Fitting a helical minibinder to thioredoxin

How can a small protein cover exposed nonpolar groups while accommodating a cluster of negative charges beside them? This site on a eukaryotic thioredoxin poses that problem, with tryptophan, proline and methionine lying near a stretch rich in aspartate and glutamate.

Target sequence: MLSVATKEEFDSIIAETKTLIVVDFFATWCGPCRAIAPELERWSKAYEGEVLFLKIDVDENEDAAEEADISAMPSFHFYKNGEKIDEVVGANKDVIEGKIKELK

Starting binder sequence: SIITIKRIITRKKLKKTRRRIRFIRARRRQAKILLREVRQDEGGISEEERQREIEIIQRYIRKLNAQEKVALRQARAYFLLLIALA

Predicted structure:
């Protein structure tokens, strides 16, 4: 699962990737963010080649988090073909995986 | 004109700084919610783990408070510059 530290790197990956991208906006002080992280890691392996999983620490990559208008963590943004196509706010595993299966 | 270009740049900087302040405030609100939840004994963690979580969140809130103070001063400075350039 790829950590993205700069907005420039984030924008580049979004523009270059044709498959579904799932972006986990998290913070290290956020308990629910830590609790769902193992599930995201499992999904990253399970959907390898079909879905690219990114994680953004909102305190490390503030510019990306600001532009994404992140107000609660964790937040999951879904990109395809350079465009944001959906989002989920909160650590709801069933909702997130449902979106992955629908949008991939 | 040089003054017109400086006003445009200063307006963009003020707008970015105001977005940053909103972002700081949103994260502080969530940190305070999480702090309340940890204090209310959500179960499944030891007292030592709970105290550690409380300290992490409190340190982060103090960091956010300091960041907001700096950003507010910066926003005020840009606003005053816009007035001076008028």
């Amino acid at each position: 699962m790829l950590s993205v530290a700069t907005k420039e790197e984030f924008d580049s990956i979004i523009a270059e990737t044709k498959t579904l991208i799932v972006v986990d906006f998290f913070a290290t002080w956020c308990g629910p963010c830590r609790a769902i992280a193992p599930e995201l890691e499992r999904w990253s392996k399970a959907y390898e080649g079909e879905v690219l999983f990114l994680k953004i620490d909102v305190d490390e990559n503030e510019d990306a988090a600001e532009e994404a208008d992140i107000s609660a963590m964790p937040s999951f943004h879904f990109y395809k073909n350079g465009e944001k196509i959906d989002e989920v706010v909160g650590a709801n595993k069933d909702v997130i995986e449902g979106k992955i299966k629908e949008l991939k | 004109s040089i003054i017109t270009i400086k006003r445009i740049i200063t307006r963009k900087k003020l707008k970015k700084t105001r977005r940053r302040i909103r972002f700081i405030r949103a994260r502080r609100r969530q940190a305070k919610i999480l702090l309340r939840e940890v204090r209310q004994d959500e179960g499944g963690i030891s007292e030592e783990e709970r105290q550690r979580e409380i300290e992490i969140i409190q340190r982060y809130i103090r960091k956010l408070n300091a960041q907001e103070k700096v950003a507010l001063r910066q926003a005020r400075a840009y606003f005053l510059l816009l007035i001076a350039l008028a």

All structures and effects on binding here are computed rather than measured. Each variant is compared with the parent, the best design so far, and its substitutions are kept only if it becomes the new parent. Residues belong to the binder unless marked as the target's.

Q: Glu53, on the binder's second helix, forms a salt bridge with target Arg34. What does tyrosine in place of Glu53 do?

A: The substitution is predicted to be neutral. The salt bridge may be dispensable, but the variant cannot be placed reliably on the target, so its contacts are unknown.

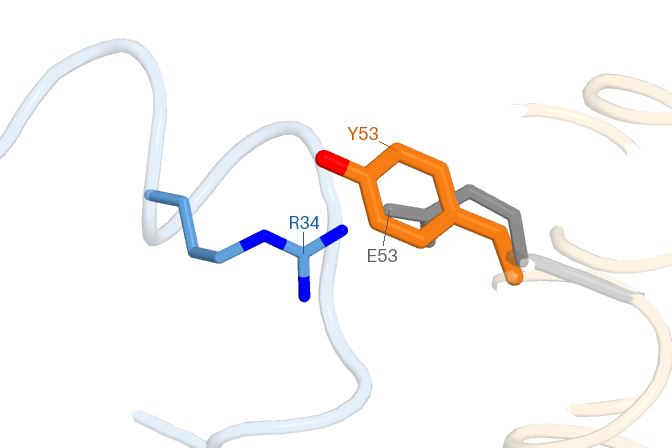
Tyrosine in place of Glu53 is overlaid on the parent's pose near target Arg34, with the old side chain gray, the new one orange and the target blue. The close-ups each come from a single predicted structure, whose polar contacts are dashed; the discussion ignores those that don't recur across predictions.

Q: Ala31, on the first helix, rests against target Trp29. How does leucine in place of Ala31 fare?

A: It is expected to hurt. No dependable pose emerges, though one possibility is that the space beside the indole ring is too tight for leucine.

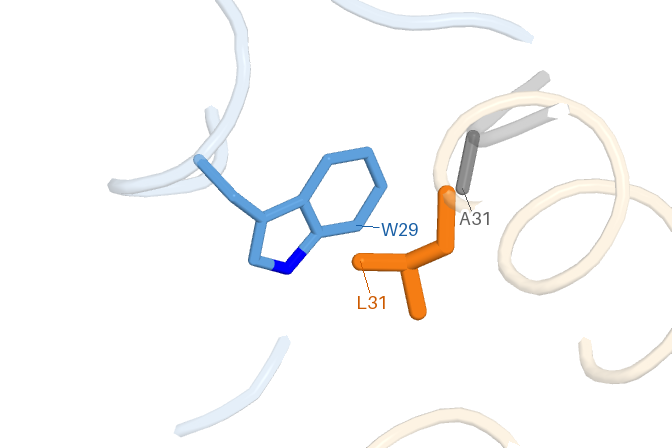
Leucine in place of Ala31 is shown with target Trp29.

Q: What about flexible, unbranched methionine in place of Ala31, at the same contact with target Trp29?

A: This too is predicted to be deleterious, and the pose is again uncertain. That two differently shaped side chains both fall short suggests a preference for something small.

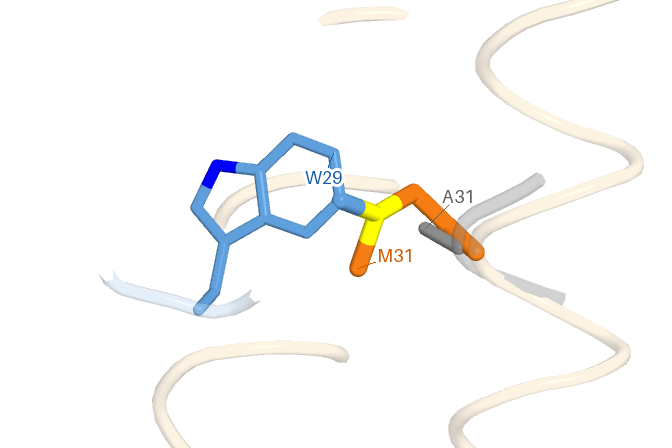
Methionine in place of Ala31 is shown with target Trp29.

Q: On the first helix, Arg20 touches target Glu66, while Phe23 covers target Glu62, Ala65, Glu66 and Ile70. Gln30 lies against target Ala72 and Met73, hydrogen bonding to the latter's backbone. What follows from glutamine in place of Arg20, glycine in place of Phe23 and arginine in place of Gln30?

A: Together they are expected to hurt, and they yield no trustworthy pose. Glycine may loosen the helix and arginine may not reproduce the backbone hydrogen bond, but neither can be singled out.

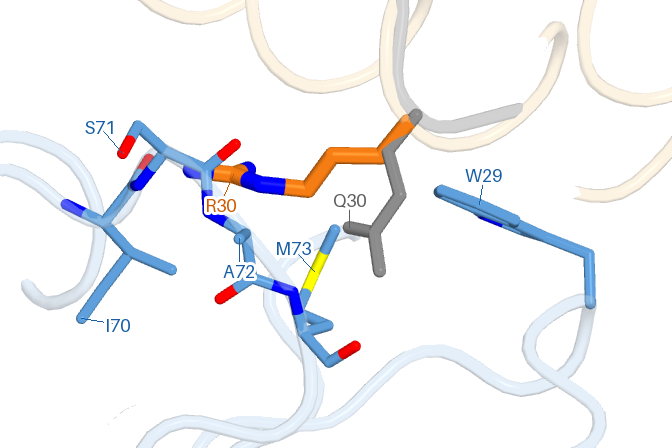
Arginine in place of Gln30 is overlaid on the parent's pose near target Trp29 and Ile70 through Met73.

Q: Tyr60, on the second helix, packs against target Trp29 and Asp59 and hydrogen bonds to both. What does glutamate in place of Tyr60 do?

A: It is predicted to be strongly beneficial, and this variant becomes the parent. Glu60 keeps both interactions with target Trp29, and Lys16 gains a salt bridge to target Asp63. The new carboxylate sits near target Asp59, which should repel it, so the local contacts explain the gain poorly. Perhaps removing the bulky ring lets the binder settle better.

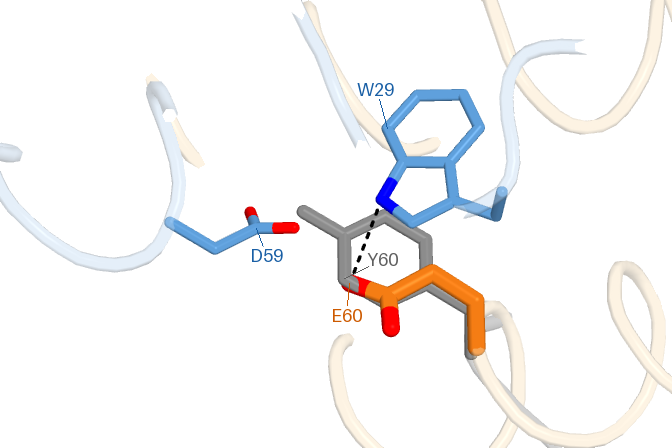
Glutamate in place of Tyr60 appears with target Trp29 and Asp59.

Q: Arg20 now pairs with target Glu62 and makes a backbone hydrogen bond with target Glu66. Phe23 covers the same patch as before, and Arg29 has no stable contact. What comes of leucine in place of Arg20, with methionine in place of both Phe23 and Arg29?

A: The combination is expected to hurt badly. Leu20 only grazes target Glu66, Met23 meets target Glu66, Asp69 and Ile70, and Met29 stays unengaged. Arg19 gains a salt bridge to target Asp69, but Lys16, position 20 and Arg27 lose theirs. Poorer charge pairing is a plausible cause, though the substitutions' effects cannot be separated.

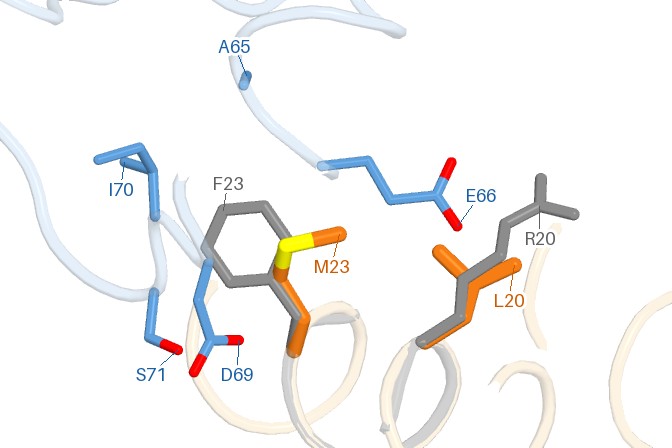
Methionine in place of Phe23 and leucine in place of Arg20 appear near target Ala65, Glu66 and Asp69 through Ser71, with the parent overlaid on the new pose.

Q: Arg19, on the first helix, leans on target Glu66. How does tryptophan in place of Arg19 fare?

A: The change is predicted to be deleterious. Trp19 finds no lasting contact, Phe23 trades target Glu62 for target Val58, and Gln30 loses touch with target Trp29. A flexible cation probably suits this acidic surface better than a large neutral ring.

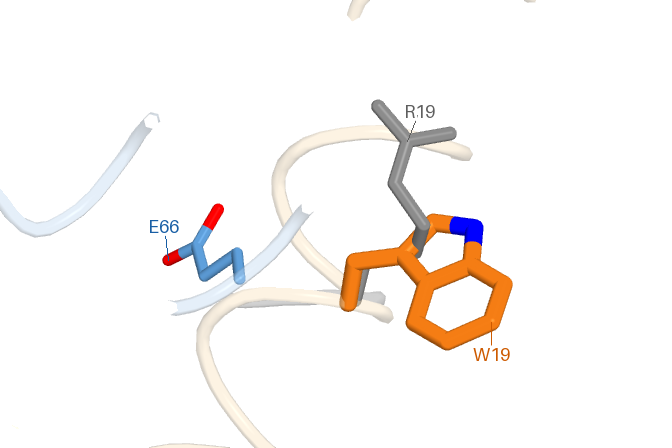
Tryptophan in place of Arg19 is shown with target Glu66.

Q: Ile56, on the second helix, sits against target Trp29. What happens with its isomer, leucine, in place of Ile56?

A: It is expected to hurt greatly. Leu56 scarcely reaches the indole, and contacts from Lys16 to target Asp63, Phe23 to target Glu62 and Gln30 to target Trp29 disappear. In this parent, isoleucine's branching may support the seating of the wider interface.

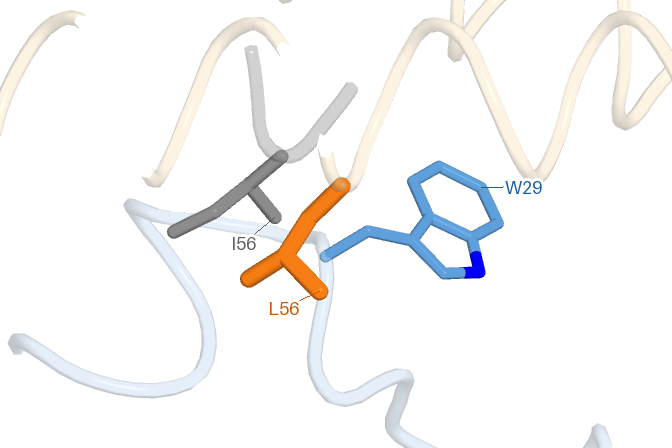
Leucine in place of Ile56 is shown with target Trp29.

Q: Phe23 still covers target Glu62, Ala65, Glu66 and Ile70. What does leucine in place of Phe23 do?

A: It is expected to help, and Leu23 joins Glu60 in the parent. Leu23 contacts target Glu66, Asp69 and Ser71, while Arg27 gains a hydrogen bond to the backbone of target Ile70 and packing against target Met73. Lys16, Arg20 and Arg27 each lose a salt bridge, so the smaller hydrophobe may permit a fit along the target loop that outweighs those losses.

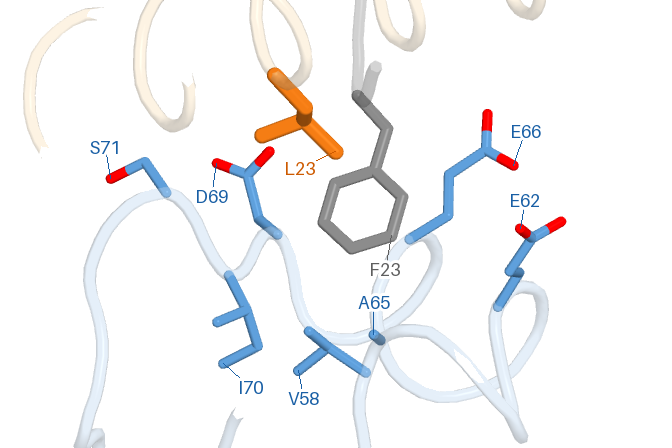
Leucine in place of Phe23 appears with target Val58, Glu62, Ala65, Glu66 and Asp69 through Ser71.

Q: Along that loop, Arg22 pairs with target Asp69, Ala26 touches target Ser71, and Gln30 meets target Ala72 and Met73. What follows from lysine in place of Arg22, glycine in place of Ala26 and arginine in place of Gln30?

A: The set is predicted to be strongly deleterious, with no reliable pose. As in the earlier variant containing Arg30, a glycine enters the helix too, so the cost of replacing Gln30 remains unresolved.

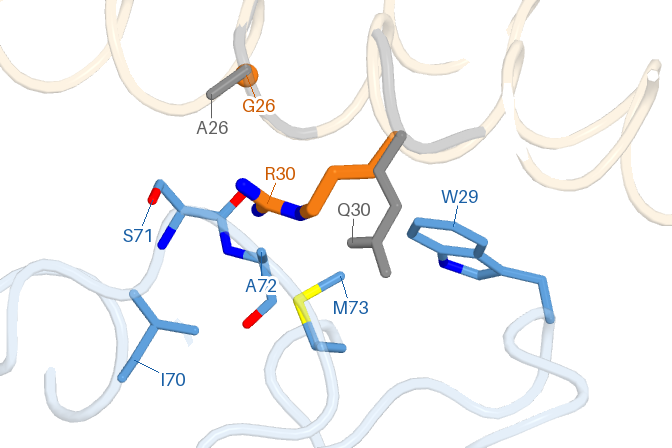
Arginine in place of Gln30 and glycine in place of Ala26 are overlaid on the parent's pose near target Trp29 and Ile70 through Met73.

Q: Thr4, early in the first helix, makes no consistent target contact. What about serine in place of Thr4?

A: Little change is expected. Ser4 is equally unengaged, probably because it lies far from the interface.

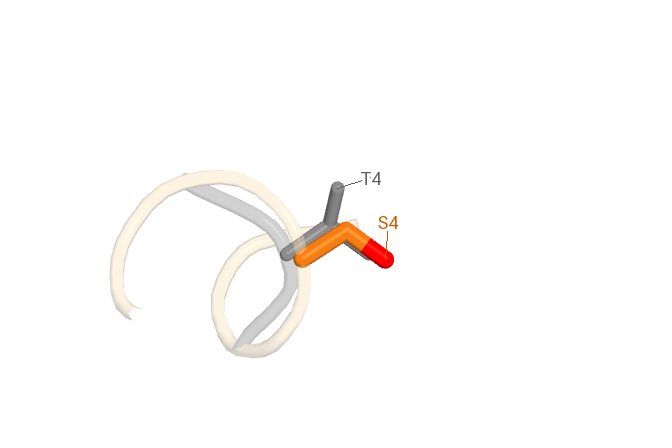
Serine in place of Thr4 is shown with no target residue near enough to draw.

Q: Ile56 still rests on target Trp29 in the parent carrying Leu23. How does leucine in place of Ile56 fare here?

A: This time it is predicted to be neutral, and isoleucine stays. Leu56 again only brushes the indole. Lys16 loses target Glu66 and Arg27 loses target Val58, but Lys63 gains a salt bridge to target Asp59, which may compensate. A substitution's cost can depend on its parent.

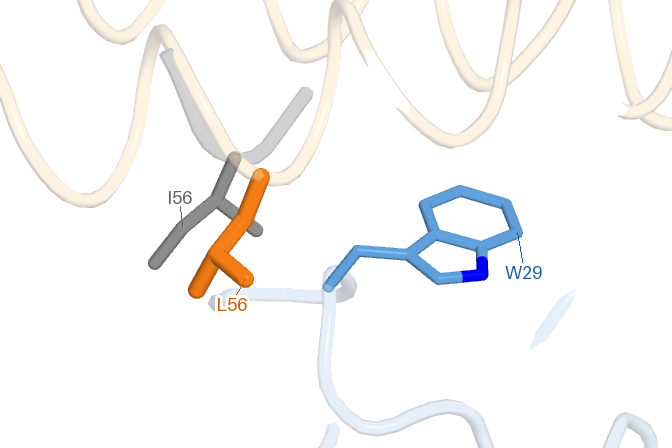
Leucine in place of Ile56 appears beside target Trp29.

Q: Leu82, late in the second helix, has no stable target contact. What does alanine in place of Leu82 do?

A: It is expected neither to help nor to hurt. Ala82 also finds no partner, suggesting that bulk here matters little to the interface.

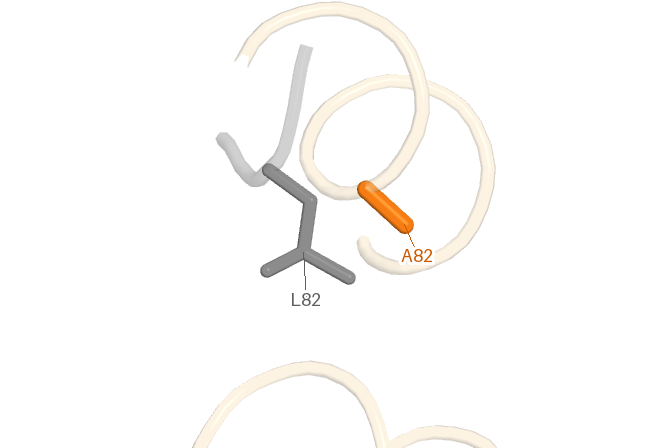
Alanine in place of Leu82 is shown with no target residue in drawing range.

Q: Ile5 has no lasting contact, Glu60 packs and hydrogen bonds with target Trp29 near target Asp59, and Gln67 grazes target Glu62. What comes of threonine in place of Ile5, alanine in place of Glu60 and lysine in place of Gln67?

A: The trio is expected to help greatly, and all three enter the parent. Ala60 still touches target Trp29, Lys67 forms a salt bridge with target Glu62, and Thr5 remains unengaged. Removing a repulsion and adding an attraction could both contribute, but neither is tested alone.

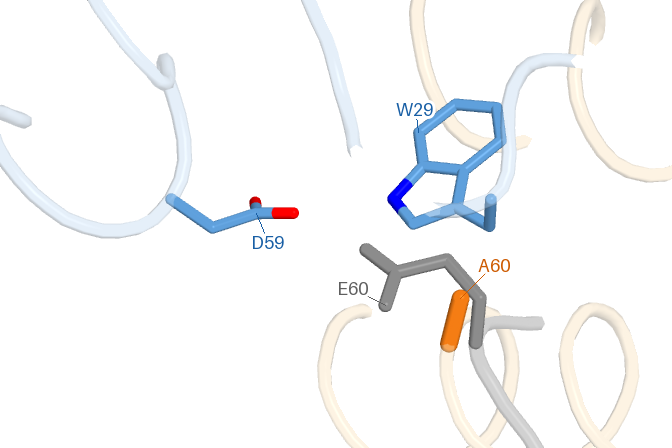
Alanine in place of Glu60 appears with target Trp29 and Asp59.

Q: Leu64, on the second helix, lightly brushes target Trp29. What happens with valine in place of Leu64?

A: The prediction is deleterious. Val64 has no persistent contact, although Arg27 regains target Val58. Valine's shorter reach or lower helix propensity may be responsible.

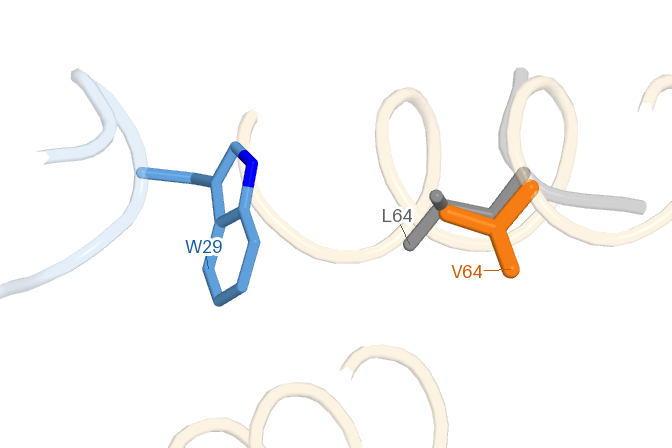
Valine in place of Leu64 is shown with target Trp29.

Q: Ala31 and, more lightly, Leu64 touch target Trp29, while Leu34 covers target Trp29, Cys30 and Pro32. What follows from methionine in place of Ala31, glutamate in place of Leu34 and phenylalanine in place of Leu64?

A: Together they are expected to hurt. Met31 still meets target Trp29, Glu34 trades leucine's packing for a hydrogen bond to the backbone of target Gly31, and Phe64 grazes target Asp59. Lost nonpolar cover may matter, but Met31 alone is unfavorable in the starting design, so the cause is uncertain.

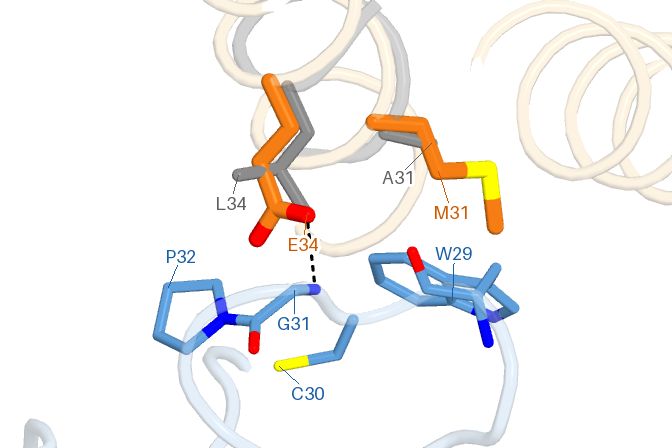
Glutamate in place of Leu34 and methionine in place of Ala31 appear with target Trp29, Cys30, Gly31 and Pro32.

The best design overall carries threonine in place of Ile5, leucine in place of Phe23, alanine in place of Tyr60 and lysine in place of Gln67. It is predicted to bind far better than the starting binder, with a confidently modelled interface.

Final binder sequence: SIITTKRIITRKKLKKTRRRIRLIRARRRQAKILLREVRQDEGGISEEERQREIEIIQRAIRKLNAKEKVALRQARAYFLLLIALA

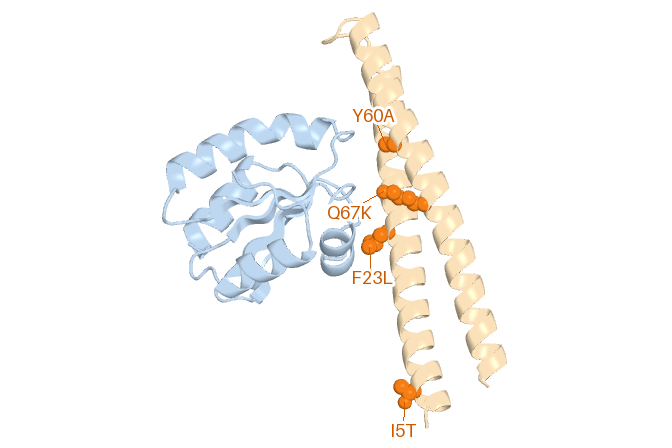
The final complex shows the target in pale blue and the binder in pale orange, with side chains that differ from the start as orange spheres.

Around target Trp29, the predictions favor aliphatic side chains: small Ala31 and Ala60, with Leu34, Ile56 and, at the margin, Leu64. Along the target loop from Asp69 to Met73, they favor leucine over phenylalanine at position 23, in a design that retains Ala26 and uses Arg27 and Gln30 for hydrogen bonds to the target backbone.

Facing the acidic stretch, the favored design offers positive charges, with Arg20, Arg22 and Lys67 pairing with target Glu66, Asp69 and Glu62 respectively, and Lys16 and Arg19 alongside. The predictions argue against larger side chains at 31, tyrosine at 60, tryptophan at 19 and valine at 64, while leucine at 56 is neutral at best. Glycine in the first helix and replacements for Arg20, Gln30 or Leu34 also look risky, although that evidence comes only from combined substitutions.